Side-chain swaps in a minibinder against Photosystem II extrinsic protein V

The target was Photosystem II extrinsic protein V from Cyanothece sp.

Target sequence: AQLDATTRTVALNDQGKNITLSRRQVEDGQRLFNEACASCHAGGITKTNPSLDLSPETLALATPRRDSVAGLVDYMKDPTTYDGEDSIAEIHPSIKSADIYPKMRNLSEQDLTAIAGYILVQPKVQGEKWGGGKIYF

Starting binder: MKEELKKLMKMVLKARELSKDPSKREELKEILVNAMALGFAIFGMARAEGDKEAKRMLLAIFKNLAKMKMAAGLATEEEAKKVLNMIREEIKRQ

All structures and outcomes here were computed, and none was confirmed by experiment.

Variant 1. The binder's arginine 56 was swapped to lysine, asparagine 64 to glutamate and valine 83 to isoleucine. Arg56 had formed salt bridges with target Asp83 and Asp86, Asn64 had hydrogen-bonded to the backbone of target Leu61, and Val83 had made no lasting contact. Computed binding went down sharply, so the starting design remained the running best. No reliable pose emerged, perhaps because lysine bridges two carboxylates less readily and glutamate cannot donate a hydrogen bond.

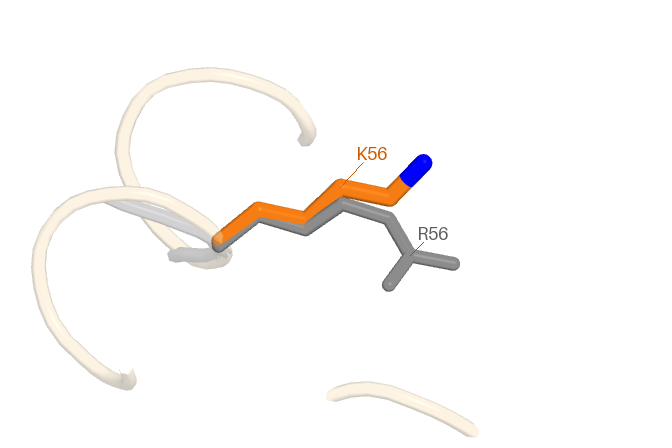
Arginine 56 to lysine, with the old side chain gray and the new one orange; target residues, blue when drawn, are out of range here. Dashes in these pictures mark polar contacts in a single prediction; the discussion ignores those that don't recur across predictions.

Variant 2. Alanine 60, in the binder's third helix, was changed to serine. Its methyl group had rested against target Tyr82 and Asp83. The swap was predicted to strengthen binding and entered the running best. Ser60 kept that packing and hydrogen-bonded to the backbones of target Leu61, Thr63 and Tyr82 and to the Thr63 side chain. Its small hydroxyl probably satisfied polar groups gathered there, outweighing binder Glu53's lost contact with target Asn49.

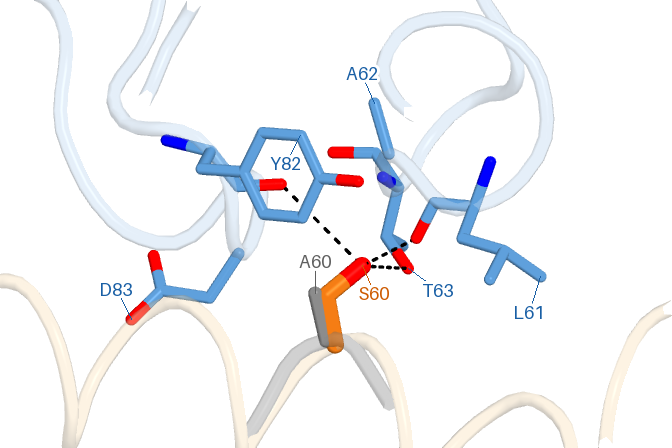
Alanine 60 to serine, among target Leu61, Ala62, Thr63, Tyr82 and Asp83.

Variant 3. In the binder's first helix, arginine 16 went to histidine. Arg16 had hydrogen-bonded to the backbone of target Ala60 and lain against target Arg65, despite their like charges. Computed binding fell steeply, and the swap was dropped. The binder could not be placed with confidence, possibly because histidine is too short to reach that backbone.

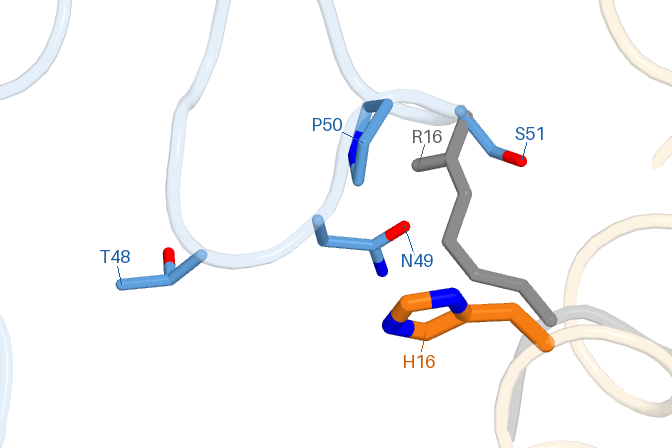
Arginine 16 to histidine, overlaid in the new pose beside target Thr48, Asn49, Pro50 and Ser51.

Variant 4. Binder serine 60, hydrogen-bonded to target Leu61, Thr63 and Tyr82, was swapped to glycine. Computed binding probably went down, and serine stayed. Gly60 only grazed those residues, and binder Arg56, Leu59 and Lys63 each lost some packing. New contacts from binder Lys2 and Lys10 apparently did not make up for the missing hydroxyl.

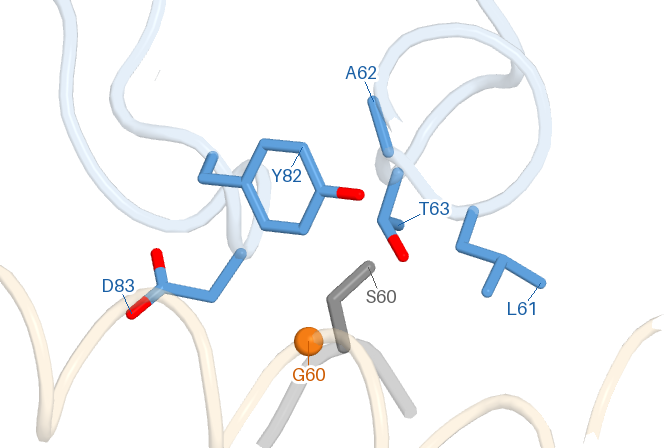
Serine 60 to glycine, with target Leu61, Ala62, Thr63, Tyr82 and Asp83.

Variant 5. The binder swaps were methionine 9 to isoleucine, serine 60 to alanine and asparagine 64 to glutamine. Met9 had touched target Glu57 and Leu61, and the other two had bonded to the Leu61 backbone. The set was predicted to weaken binding greatly and was discarded. It gave no dependable pose. Alanine removed the serine's hydrogen bonds, but the starting design had docked with alanine there, so the other swaps probably contributed.

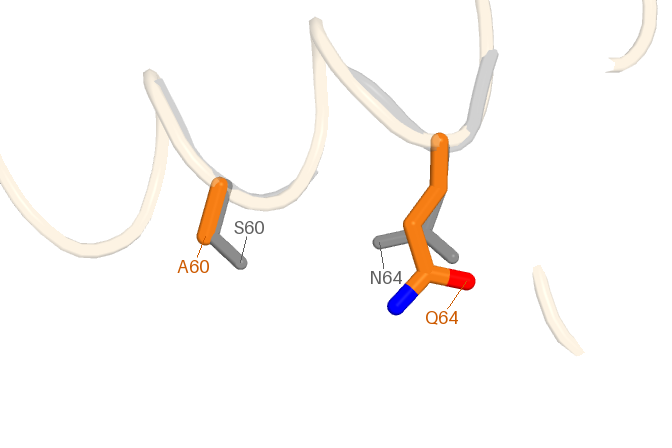
Serine 60 to alanine and asparagine 64 to glutamine on the binder.

Variant 6. Lysine 2 of the binder, which had leaned on target Phe137, was changed to valine. Computed binding stayed about level, and the running best kept lysine. Val2 met target Ser51 and Tyr136, while binder Arg16 lost its hydrogen bond and packing and binder Ser60 lost its bond to target Tyr82. The gains and losses may have cancelled.

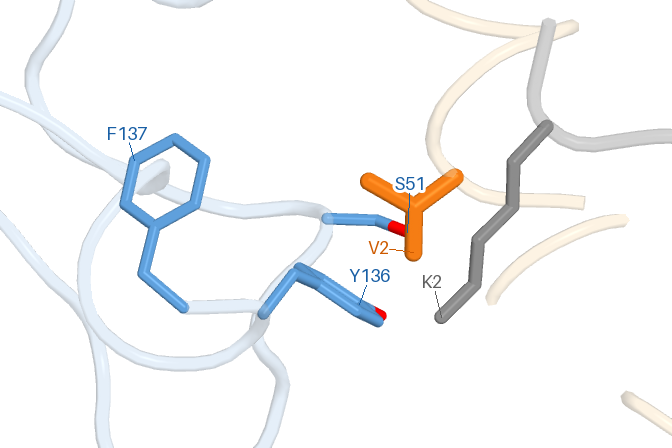
Lysine 2 to valine, near target Ser51, Tyr136 and Phe137.

Variant 7. Binder methionine 9 went to phenylalanine, leucine 59 to lysine and serine 60 to alanine. Met9 had lain against target Glu57 and Leu61, Leu59 against Asp83 and Glu85, and Ser60 had bonded to Leu61, Thr63 and Tyr82. There was a large drop in computed binding, and nothing was kept. The pose was uncertain. Lysine might seem suited to acidic neighbours, but any benefit was probably outweighed by lost hydrogen bonds or altered packing.

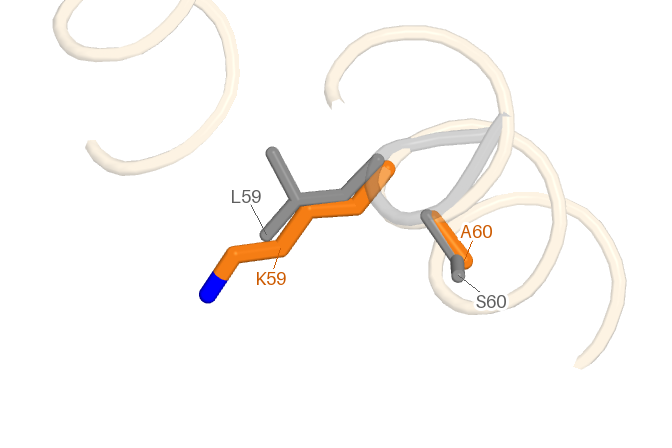
Serine 60 to alanine and leucine 59 to lysine on the binder.

Variant 8. This variant took binder arginine 16 to asparagine, serine 60 to valine, arginine 88 to tyrosine and isoleucine 91 to asparagine. Arg16 and Ser60 had bonded to the target backbone, Arg88 had formed a salt bridge with target Glu85, and Ile91 had just brushed target Asp83. Computed binding went far down, and the swaps were set aside. No clear docking remained, plausibly because three polar anchors were removed at once.

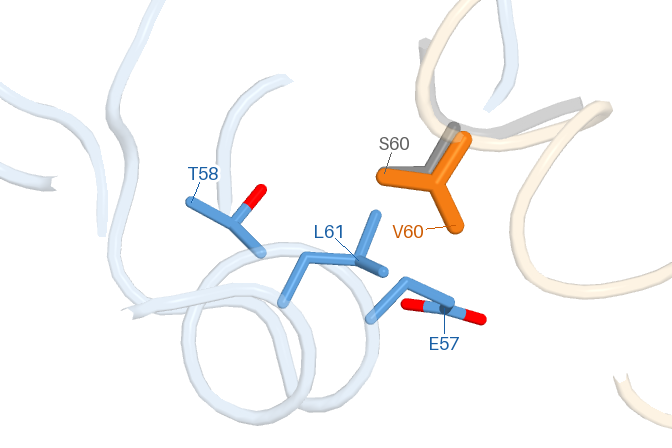
Serine 60 to valine, overlaid in the new pose near target Glu57, Thr58 and Leu61.

Variant 9. Binder valine 12 was swapped to threonine, alanine 41 to glycine, isoleucine 42 to valine and asparagine 64 to histidine. Val12 and Asn64 had contacted target Leu61, while the other two had no steady partner on the target. Computed binding went up, and all four swaps joined the running best. His64 kept the backbone bond to target Leu61, added bonds to the Ala62 backbone and to Thr63, and lay against Arg65. Thr12 still touched target Leu61, and Gly41 and Val42 stayed off the interface. The histidine's extra bonds were the likeliest cause, though no variant isolated that swap.

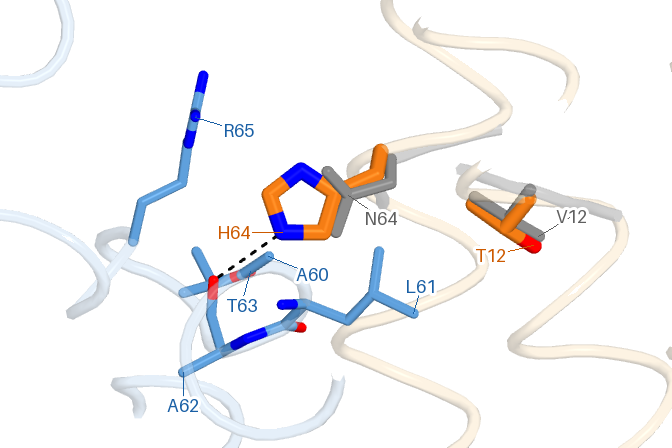
Asparagine 64 to histidine and valine 12 to threonine, with target Ala60 through Thr63 and Arg65.

Variant 10. The binder's leucine 13 went to valine, arginine 16 to tryptophan, histidine 64 to arginine and arginine 88 to lysine. On the target, these had respectively contacted Glu57 and Leu61, Ala60 and Arg65, the Leu61 to Thr63 stretch, and Glu85. Together the swaps were predicted to weaken binding severely, and none was retained. Placement became unreliable. Tryptophan and arginine may have fitted poorly where their predecessors had bonded to the target backbone.

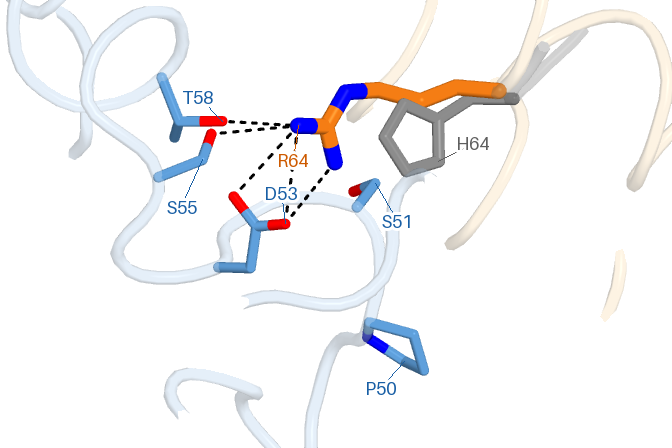
Histidine 64 to arginine, overlaid in the new pose by target Pro50, Ser51, Asp53, Ser55 and Thr58.

Variant 11. Binder leucine 13 was changed to glutamate, arginine 16 to tyrosine and arginine 88 to lysine. Leu13 had covered target Glu57 and Leu61, Arg16 had bonded to target Ala60, and Arg88 had paired with target Glu85. Computed binding dropped a long way, leaving the running best unchanged. The binder found no convincing position. Losing Arg16 might have sufficed, as in variant 3, and target Glu57 could also have repelled the glutamate.

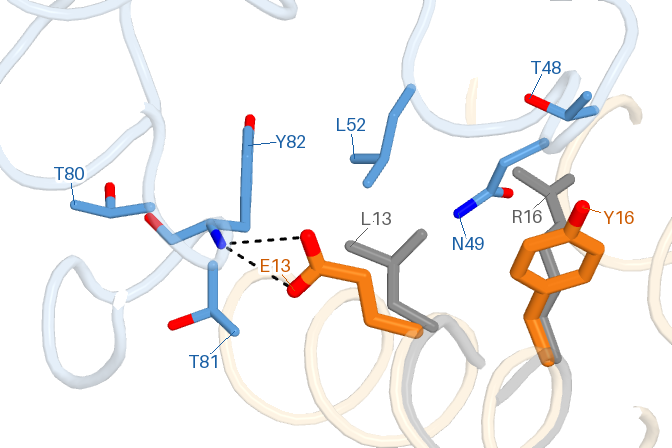
Leucine 13 to glutamate and arginine 16 to tyrosine, overlaid in the new pose near target Asn49, Leu52, Thr81 and Tyr82.

Variant 12. The swaps were binder arginine 25 to glutamate, phenylalanine 43 to leucine and alanine 66 to glutamine. None of the old residues had touched the target consistently. Computed binding went up slightly, and all three were carried into the running best. The new residues made no steady target contact either, so the contacts did not explain the gain.

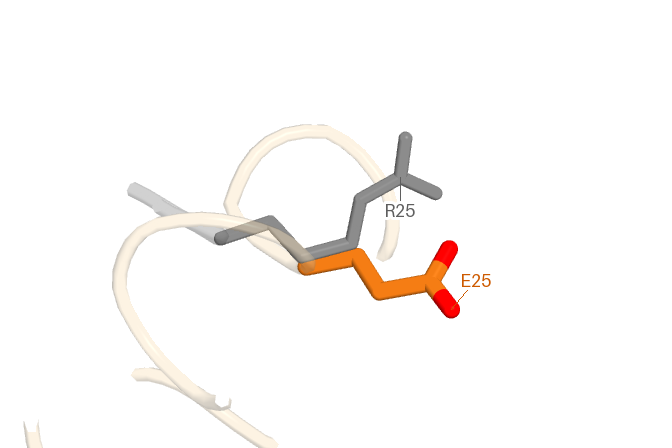
Arginine 25 to glutamate on the binder.

Variant 13. Binder methionine 9 went to leucine, arginine 56 to lysine, leucine 59 to lysine and serine 60 to alanine. Met9 had touched target Leu61, while the other three had all contacted target Asp83 and its neighbours. The combination was predicted to weaken binding greatly and was not kept. No trustworthy pose resulted, perhaps because the arginine's salt bridges and the serine's hydrogen bonds were disturbed together.

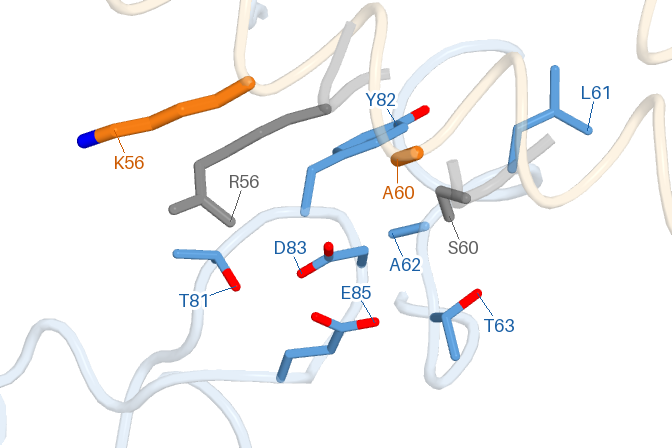
Serine 60 to alanine and arginine 56 to lysine, with target Leu61 through Thr63, Thr81 through Asp83, and Glu85.

Variant 14. Serine 60 of the binder was swapped to arginine. It had sat against target Tyr82 and Asp83 while bonding to Leu61, Thr63 and Tyr82. Computed binding went down steeply, so serine remained. The complex had no well-defined arrangement, which suggested that a long, charged side chain could not fit the space serine had filled.

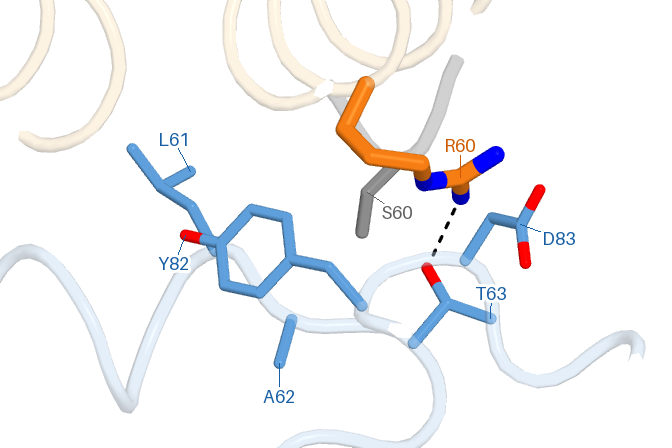
Serine 60 to arginine, among target Leu61, Ala62, Thr63, Tyr82 and Asp83.

Variant 15. Binder glutamate 53, which had hydrogen-bonded to target Asn49, was changed to tyrosine. Computed binding was essentially unchanged, and the running best kept glutamate. Tyr53 rested against Asn49 instead, and binder Lys2 and Met57 picked up contacts with target Ser51. This part of the interface seemed to accept either kind of contact.

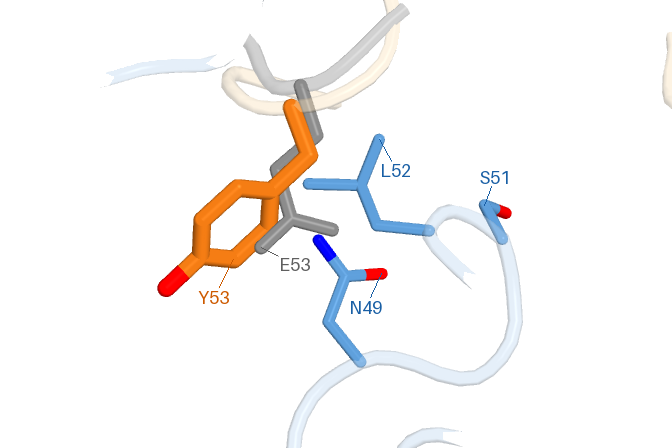
Glutamate 53 to tyrosine, beside target Asn49, Ser51 and Leu52.

Variant 16. The binder's arginine 16 went to phenylalanine, arginine 56 to lysine, serine 60 to glutamate and lysine 63 to arginine. Arg16 and Ser60 had bonded to the target backbone, and Arg56 had paired with target Asp83 and Asp86. Lys63 had touched target Thr63, bonded to the Asp83 backbone and paired with Glu85. Computed binding fell heavily, and the set was dropped. The pose was unresolved. Glutamate beside target Asp83 was probably unfavourable, though the loss of Arg16 could also have accounted for the fall.

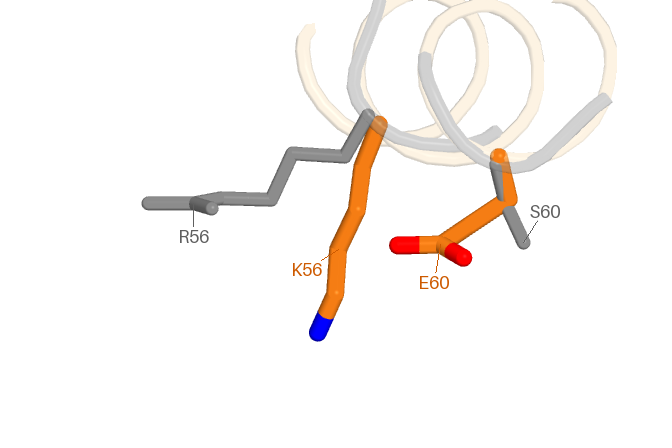
Serine 60 to glutamate and arginine 56 to lysine on the binder.

Variant 17. Binder methionine 9 was swapped to leucine, leucine 28 to tyrosine and arginine 56 to lysine. Met9 had touched target Leu61, Leu28 had been off the interface, and Arg56 had bridged target Asp83 and Asp86. The swaps were predicted to weaken binding and were not adopted. Leu9 still met target Leu61 and Tyr28 made no steady contact, but Lys56 only skimmed target Tyr82 and Asp83. The lost salt bridges were the likeliest cause, since lysine lacks arginine's reach and broad charged tip.

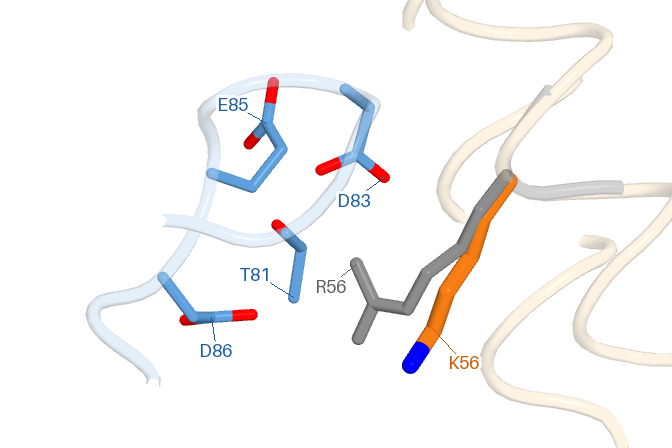
Arginine 56 to lysine, with target Thr81, Asp83, Glu85 and Asp86.

The best design overall was variant 12, with a confidently modelled interface and computed binding far above that of the start. It carried Ser60 from variant 2; Thr12, Gly41, Val42 and His64 from variant 9; and its own Glu25, Leu43 and Gln66.

Final binder: MKEELKKLMKMTLKARELSKDPSKEEELKEILVNAMALGFGVLGMARAEGDKEAKRMLLSIFKHLQKMKMAAGLATEEEAKKVLNMIREEIKRQ

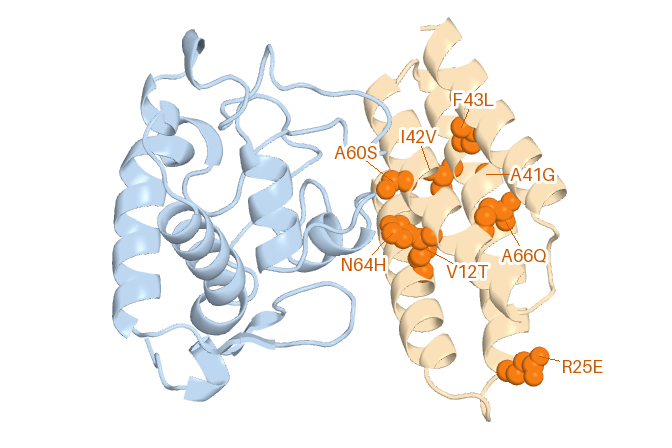
The final complex, with the target pale blue, the binder pale orange and side chains that differ from the start as orange spheres.

The predictions favoured a binder whose third helix supplied hydrogen bonds to the target backbone at Leu61 through Thr63 and at Tyr82. Binder position 60 did best with a small hydroxyl: serine beat alanine, probably beat glycine, and far outdid arginine. Histidine appeared to suit position 64, although it arrived with other swaps. In the first helix, the predictions favoured Arg16 reaching the backbone of target Ala60, and every variant that replaced it fared far worse.

Around this centre, binder Met9, Thr12 and Leu13 offered mostly nonpolar surface to target Leu61, while Met57 covered target Leu52 and Tyr82. The target's acidic Asp83, Glu85 and Asp86 were met by positive binder residues Arg56, Lys63 and Arg88, with Leu59 packed alongside. Evidence for these positions came only from contacts or grouped swaps, whereas positions 2 and 53 each tolerated a single swap. The predictions argued against bulk or charge at position 60, against removing Arg16 merely because it lay near a like charge, and against treating lysine as a substitute for Arg56.